Q: How can a nanobody grip a site that mixes exposed hydrophobic side chains with polar groups and backbone that need hydrogen-bond partners? The target is the bacterial antitoxin HicB.

Target sequence: MDYQYPAQLTKLDNGSVMAEFRDVPEALTHGADEENALTWARDALLVALSGYMDDRRPIPPPTKPKRGEPVVEVPPLQAMKLAIYQAMLEQQVTQATLGEQMGIDGRQVRRILDLDHNTRIDHLLRALDVLGKRISVAISNAA

Starting nanobody: EVQLVESGGGLVQAGGSLRLSCVASGISVRTSSLAWYRQPPGNERDWVATIFYDLINYADSVKGRFTVSRDNAKNTLYLQMNSLEPEDTATYYCWDLRSRIWGQGTLVTVSS

Modelled complex:
Amino acid sequence: MDYQYPAQLTKLDNGSVMAEFRDVPEALTHGADEENALTWARDALLVALSGYMDDRRPIPPPTKPKRGEPVVEVPPLQAMKLAIYQAMLEQQVTQATLGEQMGIDGRQVRRILDLDHNTRIDHLLRALDVLGKRISVAISNAA
Amino acid sequence: EVQLVESGGGLVQAGGSLRLSCVASGISVRTSSLAWYRQPPGNERDWVATIFYDLINYADSVKGRFTVSRDNAKNTLYLQMNSLEPEDTATYYCWDLRSRIWGQGTLVTVSS
Repeated sequence: MDYQYPAQLTKLDNGSVMAEFRDVPEALTHGADEENALTWARDALLVALSGYMDDRRPIPPPTKPKRGEPVVEVPPLQAMKLAIYQAMLEQQVTQATLGEQMGIDGRQVRRILDLDHNTRIDHLLRALDVLGKRISVAISNAA
Repeated sequence: EVQLVESGGGLVQAGGSLRLSCVASGISVRTSSLAWYRQPPGNERDWVATIFYDLINYADSVKGRFTVSRDNAKNTLYLQMNSLEPEDTATYYCWDLRSRIWGQGTLVTVSS
């Protein structure tokens, strides 16, 4: 499960830059230059993906980056929350059912599914375990 | 069909304030990525600000003076302009990033 989305940058006539994602078309943003646009693009991507969760839609799978396309990564804890949501959708598990299976109330379940909430990793691992999912961690060189 | 209609432009003295409106149809201001642009006389359109949900990105030239907001019930985007300077004189446009549709614009003239 890989939540790395290629971005498409378009330089506008006034030197500013539009950033979009072919895989998540709702996530459009605009910045003063490429670096500024990419900074805002990560936030726009997360907000758009939260919208998919709110609307009970499948998370769009990322396509492979084309030459020259920067890749915007969903941070690890948010990626775990997206994976929990996707597993719930596939298995037709409601928030109420997840709460029962985990022994937590509805507020705590909503926090697990809130990309803006800093949820403890052990709670996310419990949710994945309940849903029959396992996570493995791979470390690679940044450069 | 996406339509954007700007209003609220006019003549204002330097240091004054003005609020622009952009009424949208065919899209939702709640969920759409929308921008304000302005075109000074004889110049290209300049980016002013972009809004997507609660994410608002401002151009440095207006940061601290201009505020973007919206009214979801009226499907309307706003630009509150404070501490206006003659350099802010321009036709102001609302723009939908997805459809690439522009409004027709509203003229703001800031006199010294």

A: It has to cover the greasy surface without stranding the polar groups. All structures and binding effects here come from prediction, with no laboratory measurement. Numbering runs sequentially along each chain, without an antibody scheme.

Q: Each step edits the parent, the best binder so far. Is Ser28Thr/Ser32Ala/Arg100Gln a gain or a loss?

A: Seemingly a large gain in predicted binding, so all three edits stay. The CDR1 positions make no steady contact before or after. In CDR3, Arg100 rests on the target's Met18, whereas Gln100 only grazes Met18 and Leu12. The binder's Asn57 also loses its hydrogen bond to the target's Trp40. These contacts do not explain the gain.

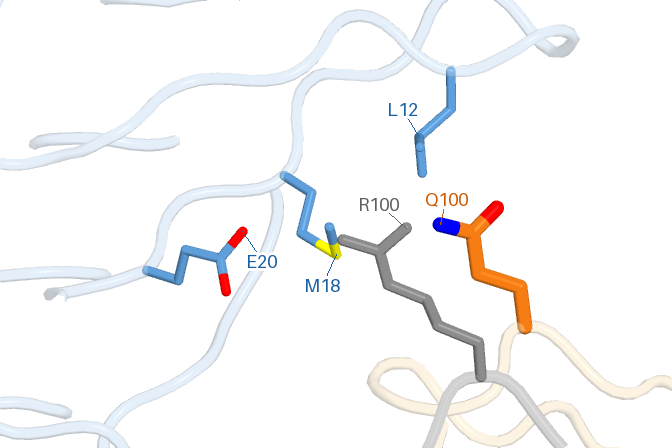
Arg100Gln beside the target's Leu12, Met18 and Glu20, with the old side chain gray, the new one orange and target residues blue. Throughout, dashed lines are the polar contacts of just the one model drawn; a bond that most other predictions lack is treated as absent in the text.

Q: Does Leu55Ser/Ile56Leu/Leu97Trp help or harm?

A: It harms predicted binding greatly, leaving no reliable pose. In the parent's CDR2, Leu55 lies against the target's helical Trp40, Asp43 and Ala44, and Ile56 brushes Trp40. In CDR3, Leu97 covers the target's Leu28, Thr29 and His30. Serine may offer too little surface, or tryptophan too much bulk.

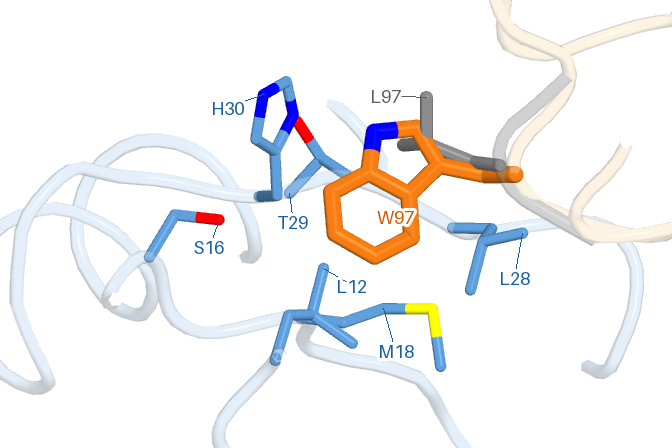
Leu97Trp laid onto the parent's pose, near the target's Met18, Leu28, Thr29 and His30.

Q: Is binding gained or reduced with Arg98Gln?

A: Reduced, by the prediction. Both side chains lie against the target's Leu28, but only arginine hydrogen-bonds to the backbone of its Pro25. Glutamine is shorter and probably cannot reach from this CDR3 position.

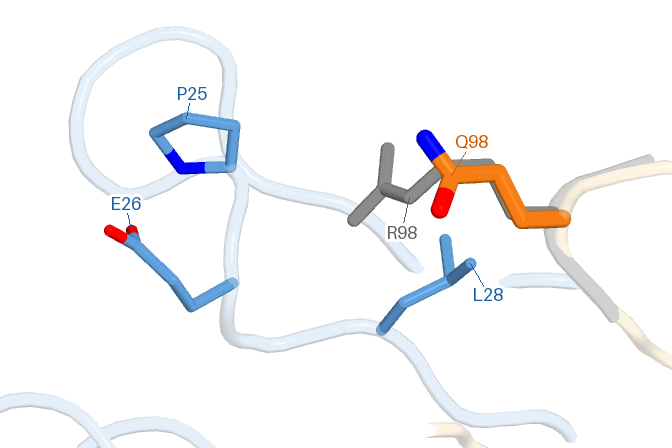
Arg98Gln with the target's Pro25, Glu26 and Leu28.

Q: How does Leu97Trp/Arg98Tyr change binding?

A: It erodes predicted binding severely, and no dependable pose emerges. Two rigid rings replace the leucine covering the target's Leu28 to His30 and the arginine reaching its Pro25. Either could be responsible.

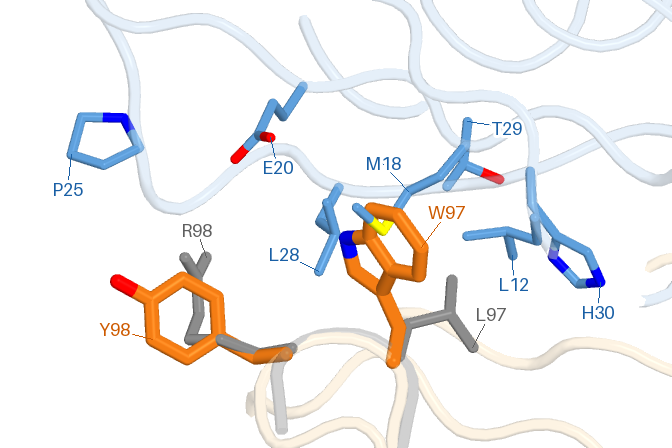
Leu97Trp/Arg98Tyr laid onto the parent's pose, near the target's Pro25, Leu28, Thr29 and His30.

Q: Would Asp54Gly leave binding unaffected?

A: No, predicted binding rises, and this becomes the parent. Neither residue steadily touches the target, and neighbouring Leu55 loses contact with the target's Ala44, so contacts offer no explanation. Glycine may ease the CDR2 turn, or removing a charge may help near the target's acidic residues.

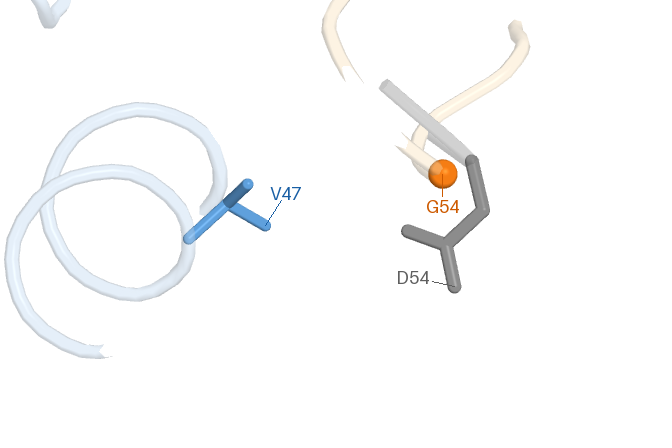
Asp54Gly with the target's Val47.

Q: Does binding survive Leu55Tyr/Arg98Ser intact?

A: No, it is predicted to weaken sharply. Tyr55 gains a hydrogen bond to the target's Asp43 but gives up leucine's contact with Val47 on the same helix. Ser98 loses the bond to the target's Pro25 and hardly reaches Leu28. The new polar contact apparently cannot repay those losses.

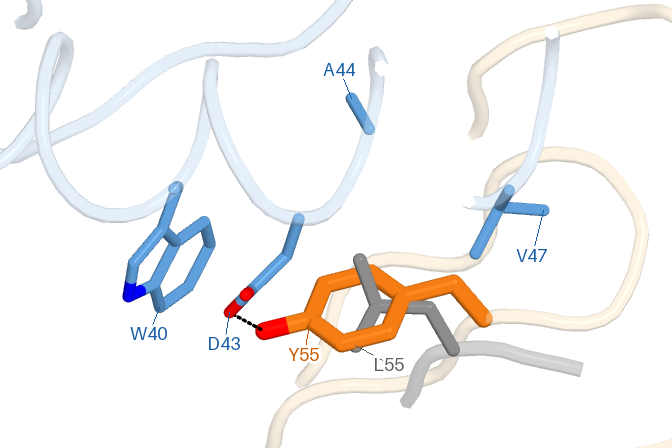
Leu55Tyr with the target's Trp40, Asp43, Ala44 and Val47.

Q: Is Trp95Phe/Leu97Tyr a gain or a loss?

A: A large predicted loss, with no trustworthy pose. The parent's Trp95, in CDR3, spans the target's Leu12, Asn14 and His30, while Leu97 meets Met18 and Leu28 to His30. Shrinking one while enlarging the other may spoil their shared fit around the histidine.

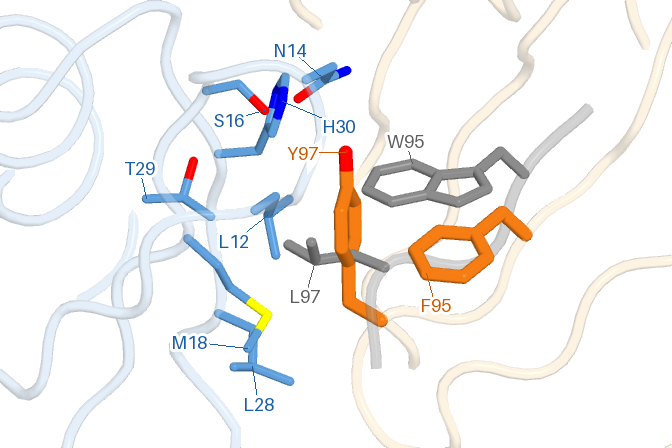
Trp95Phe/Leu97Tyr with the target's Leu12, Asn14, Met18, Leu28 and His30.

Q: Does Asn57Ser/Leu97Arg/Arg98Tyr help or harm?

A: It does great harm in the prediction, and the placement becomes uncertain. CDR2's Asn57, which rests on the target's Trp40, is shortened, and the arginine bonded to the target's Pro25 is gone. Arg97 would also bring charge against the target's hydrophobic Met18 and Leu28. The three effects cannot be separated.

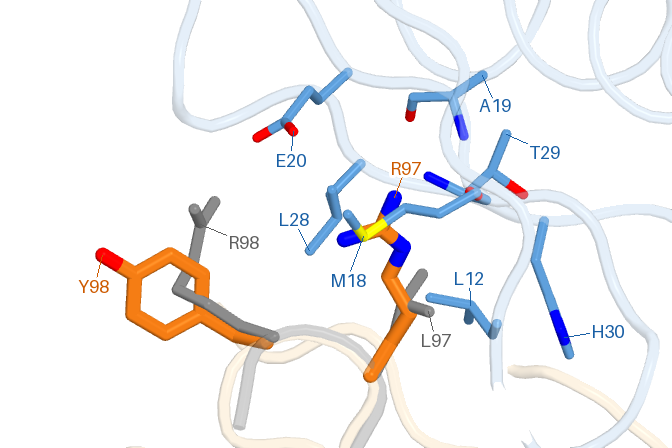
Leu97Arg/Arg98Tyr laid onto the parent's pose, near the target's Met18, Glu20, Leu28 and His30.

Q: Is binding gained or reduced with Arg30Gly/Thr31Ile/Gln100Arg?

A: Greatly reduced, as modelled, with no credible pose. The parent's Arg30 and Thr31, in CDR1, have no steady target contact, and Gln100 merely skims the target's Leu12, so contacts explain little. CDR1 may change shape, or restoring Arg100 may undo part of the first gain.

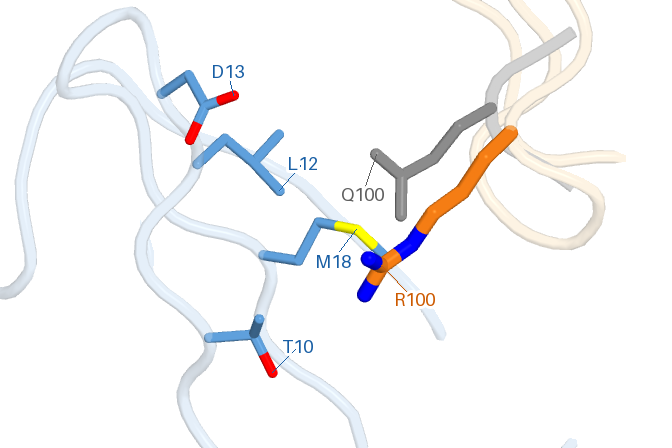
Gln100Arg with the target's Thr10, Leu12, Asp13 and Met18.

Q: What does Ala35Met/Phe52Tyr do to binding?

A: It erodes predicted binding heavily, leaving the pose unresolved. The binder's Ala35, at the end of CDR1, just touches the target's His30, so methionine might crowd it. CDR2's Phe52 sits among the target's Glu26, Ala27, Ala44 and Val47, where an added hydroxyl would need room and a partner.

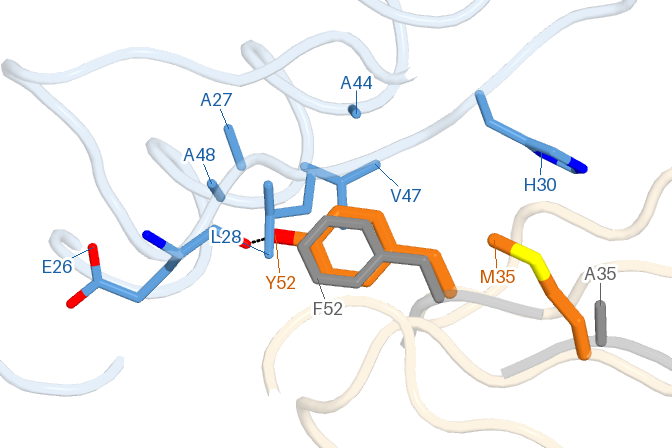
Ala35Met/Phe52Tyr with the target's Glu26, Ala27, His30, Ala44 and Val47.

Q: Would Phe52Tyr/Tyr53Gly leave binding unaffected?

A: No, binding is expected to rise, and both edits carry forward. The ring at binder position 52 keeps the target's Ala44 but trades Glu26, Ala27 and Val47 for Thr29 and Trp40. Gly53 retains only a trace of tyrosine's contact with the target's Val47. Removing that neighbouring ring may let Tyr52 settle differently. Tyr52 is evidently acceptable here, so the previous failure may reflect Met35 or the retained Tyr53.

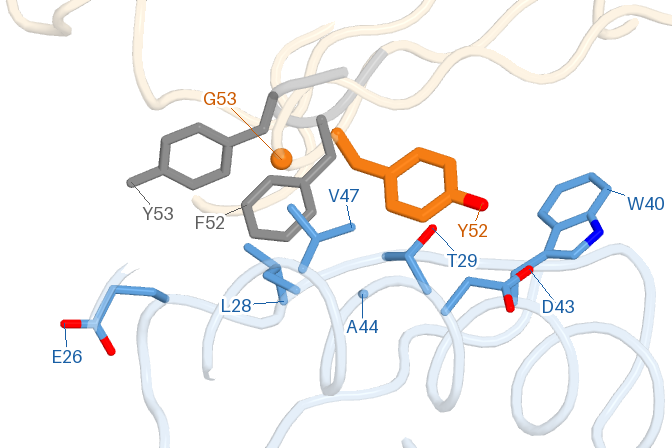
Phe52Tyr/Tyr53Gly with the target's Thr29, Trp40, Ala44 and Val47.

Q: Does binding survive Ser33Asn/Arg98Leu intact?

A: No, the prediction weakens drastically and gives no firm pose. In the parent, CDR1's Ser33 hydrogen-bonds to the backbone of the target's Leu28, and Arg98 to that of Pro25. Leucine's side chain cannot make such a bond, and asparagine may be too long to replace serine.

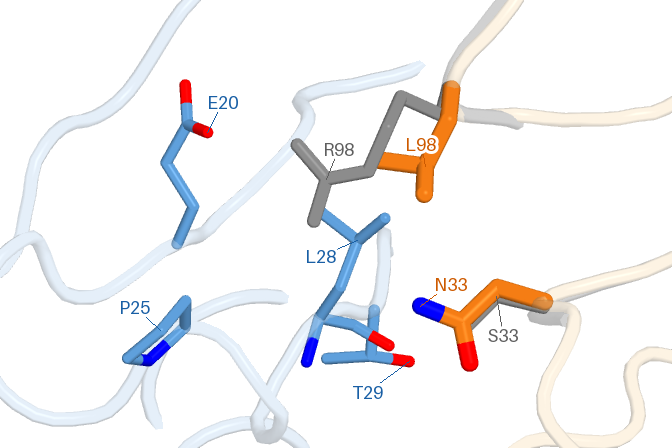
Ser33Asn/Arg98Leu laid onto the parent's pose, near the target's Pro25, Leu28 and Thr29.

Q: Is Thr50Ser/Tyr52Gly/Leu97Asp a gain or a loss?

A: Seemingly a large loss in modelled binding. CDR2's Ser50 preserves threonine's hydrogen bond to the target's His30, and Asp97 adds one. But Asp97 leaves the target's Leu28 and Thr29, while Gly52 abandons its Trp40 and Ala44. The backbone bond to the target's Leu28 passes from Ser33 to Gly53. The new bonds probably cannot offset the lost nonpolar cover.

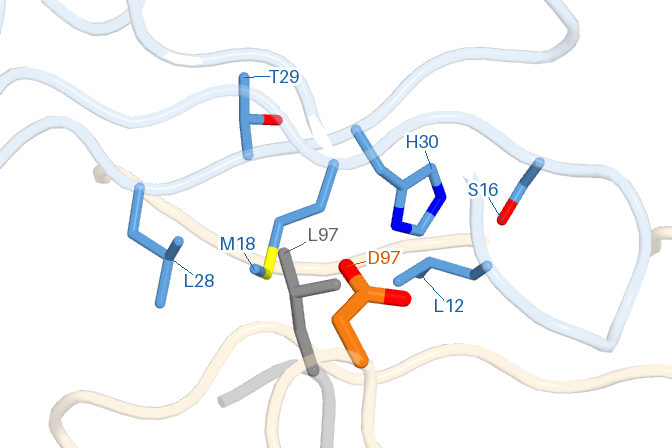
Leu97Asp with the target's Leu12, Met18, Leu28, Thr29 and His30.

Q: Does Ala35Ser/Thr50Ser/Leu55Phe help or harm?

A: It harms predicted binding badly. Phe55 adds the target's Trp40 and Ala44 to leucine's contacts, and Ser35 grazes the target's His30 as alanine does. Ser50 loses its bond to that histidine, which now bonds with the binder's Tyr37 and Tyr52. Tyr37 in turn releases the target's Asn14. This rearrangement may be the cost, though no edit is isolated.

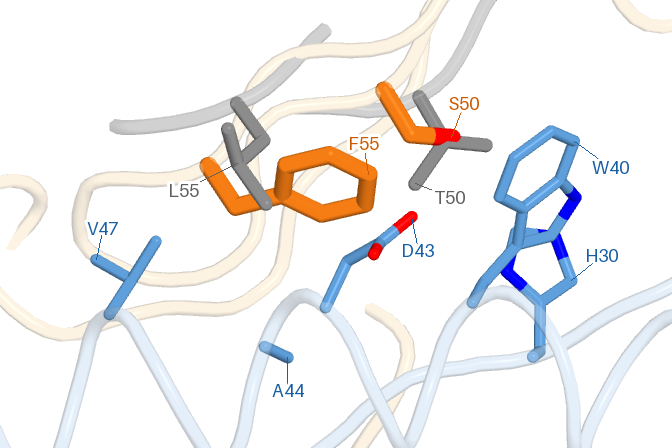
Thr50Ser/Leu55Phe with the target's His30, Trp40, Asp43, Ala44 and Val47.

Q: Is binding gained or reduced with Leu55Gly?

A: Steeply reduced, in the prediction. Leucine lies on the target's Asp43 and Val47, whereas glycine makes no steady contact. The binder's Tyr52 picks up Asp43, but its framework Trp47 loses the target's Trp40. This lone edit suggests that leucine braces CDR2 against the helix.

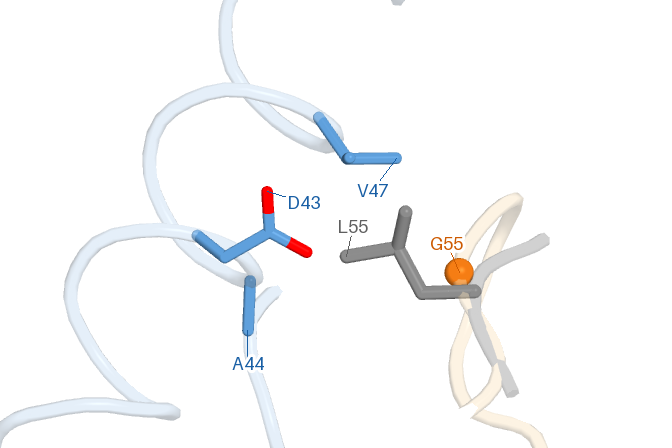
Leu55Gly with the target's Asp43, Ala44 and Val47.

Q: How does Ser33Phe/Leu97Ile change binding?

A: It erodes computed binding severely, and the pose shifts. Phe33 forfeits serine's backbone bond and spreads over the target's Met18 and Leu28 to His30, the patch Leu97 covers in the parent. Ile97 keeps only His30, and the binder's Trp47 and Tyr52 both leave the target's Trp40. The new ring appears to displace a better arrangement.

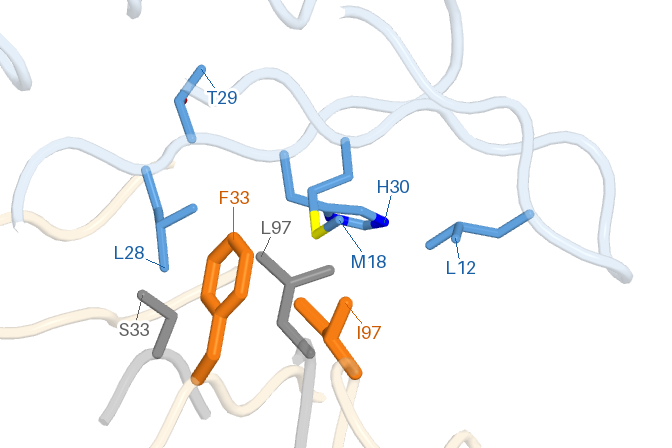
Ser33Phe/Leu97Ile with the target's Met18, Leu28, Thr29 and His30.

Q: Which design comes out best?

A: The one carrying Ser28Thr/Ser32Ala/Phe52Tyr/Tyr53Gly/Asp54Gly/Arg100Gln. It is predicted to bind far better than the start, with a confidently modelled interface.

Final sequence: EVQLVESGGGLVQAGGSLRLSCVASGITVRTASLAWYRQPPGNERDWVATIYGGLINYADSVKGRFTVSRDNAKNTLYLQMNSLEPEDTATYYCWDLRSQIWGQGTLVTVSS

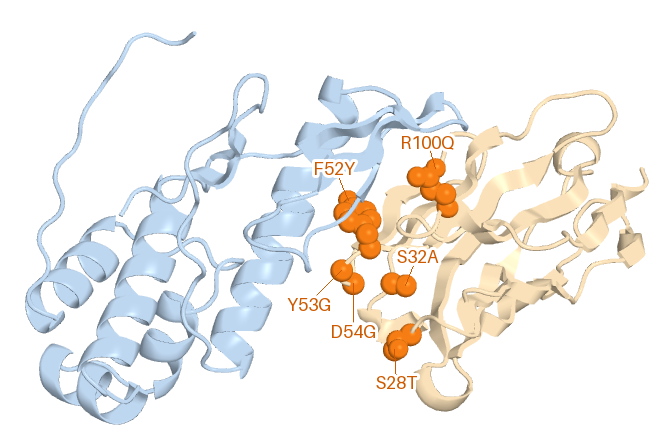
The final complex, with the target pale blue, the binder pale orange and side chains that differ from the start as orange spheres.

Q: What does this target want from a binder?

A: The predictions favor hydrophobic cover on two patches. On the target's helix, the binder's Leu55 meets Asp43 and Val47, while its Trp47, Tyr52 and Asn57 gather around Trp40. On the target's strands and adjoining loops, the binder's Trp95 and Leu97 cover Leu12, Met18, Leu28 and His30.

They also favor polar side chains of the right reach: the binder's small Ser33 and long Arg98 for the target's backbone at Leu28 and Pro25, its Thr50 for His30, and its framework Tyr37 for Asn14. Glycine suits binder position 54, and 53 when paired with Tyr52.

Avoid stripping the side chain from Leu55 or shortening Arg98, each unfavorable on its own. Be wary of replacing Leu97 or enlarging Ser33: every such variant fares far worse, though always with other edits. In these predictions, an extra hydrogen bond or a broader ring does not make up for disturbing the existing fit.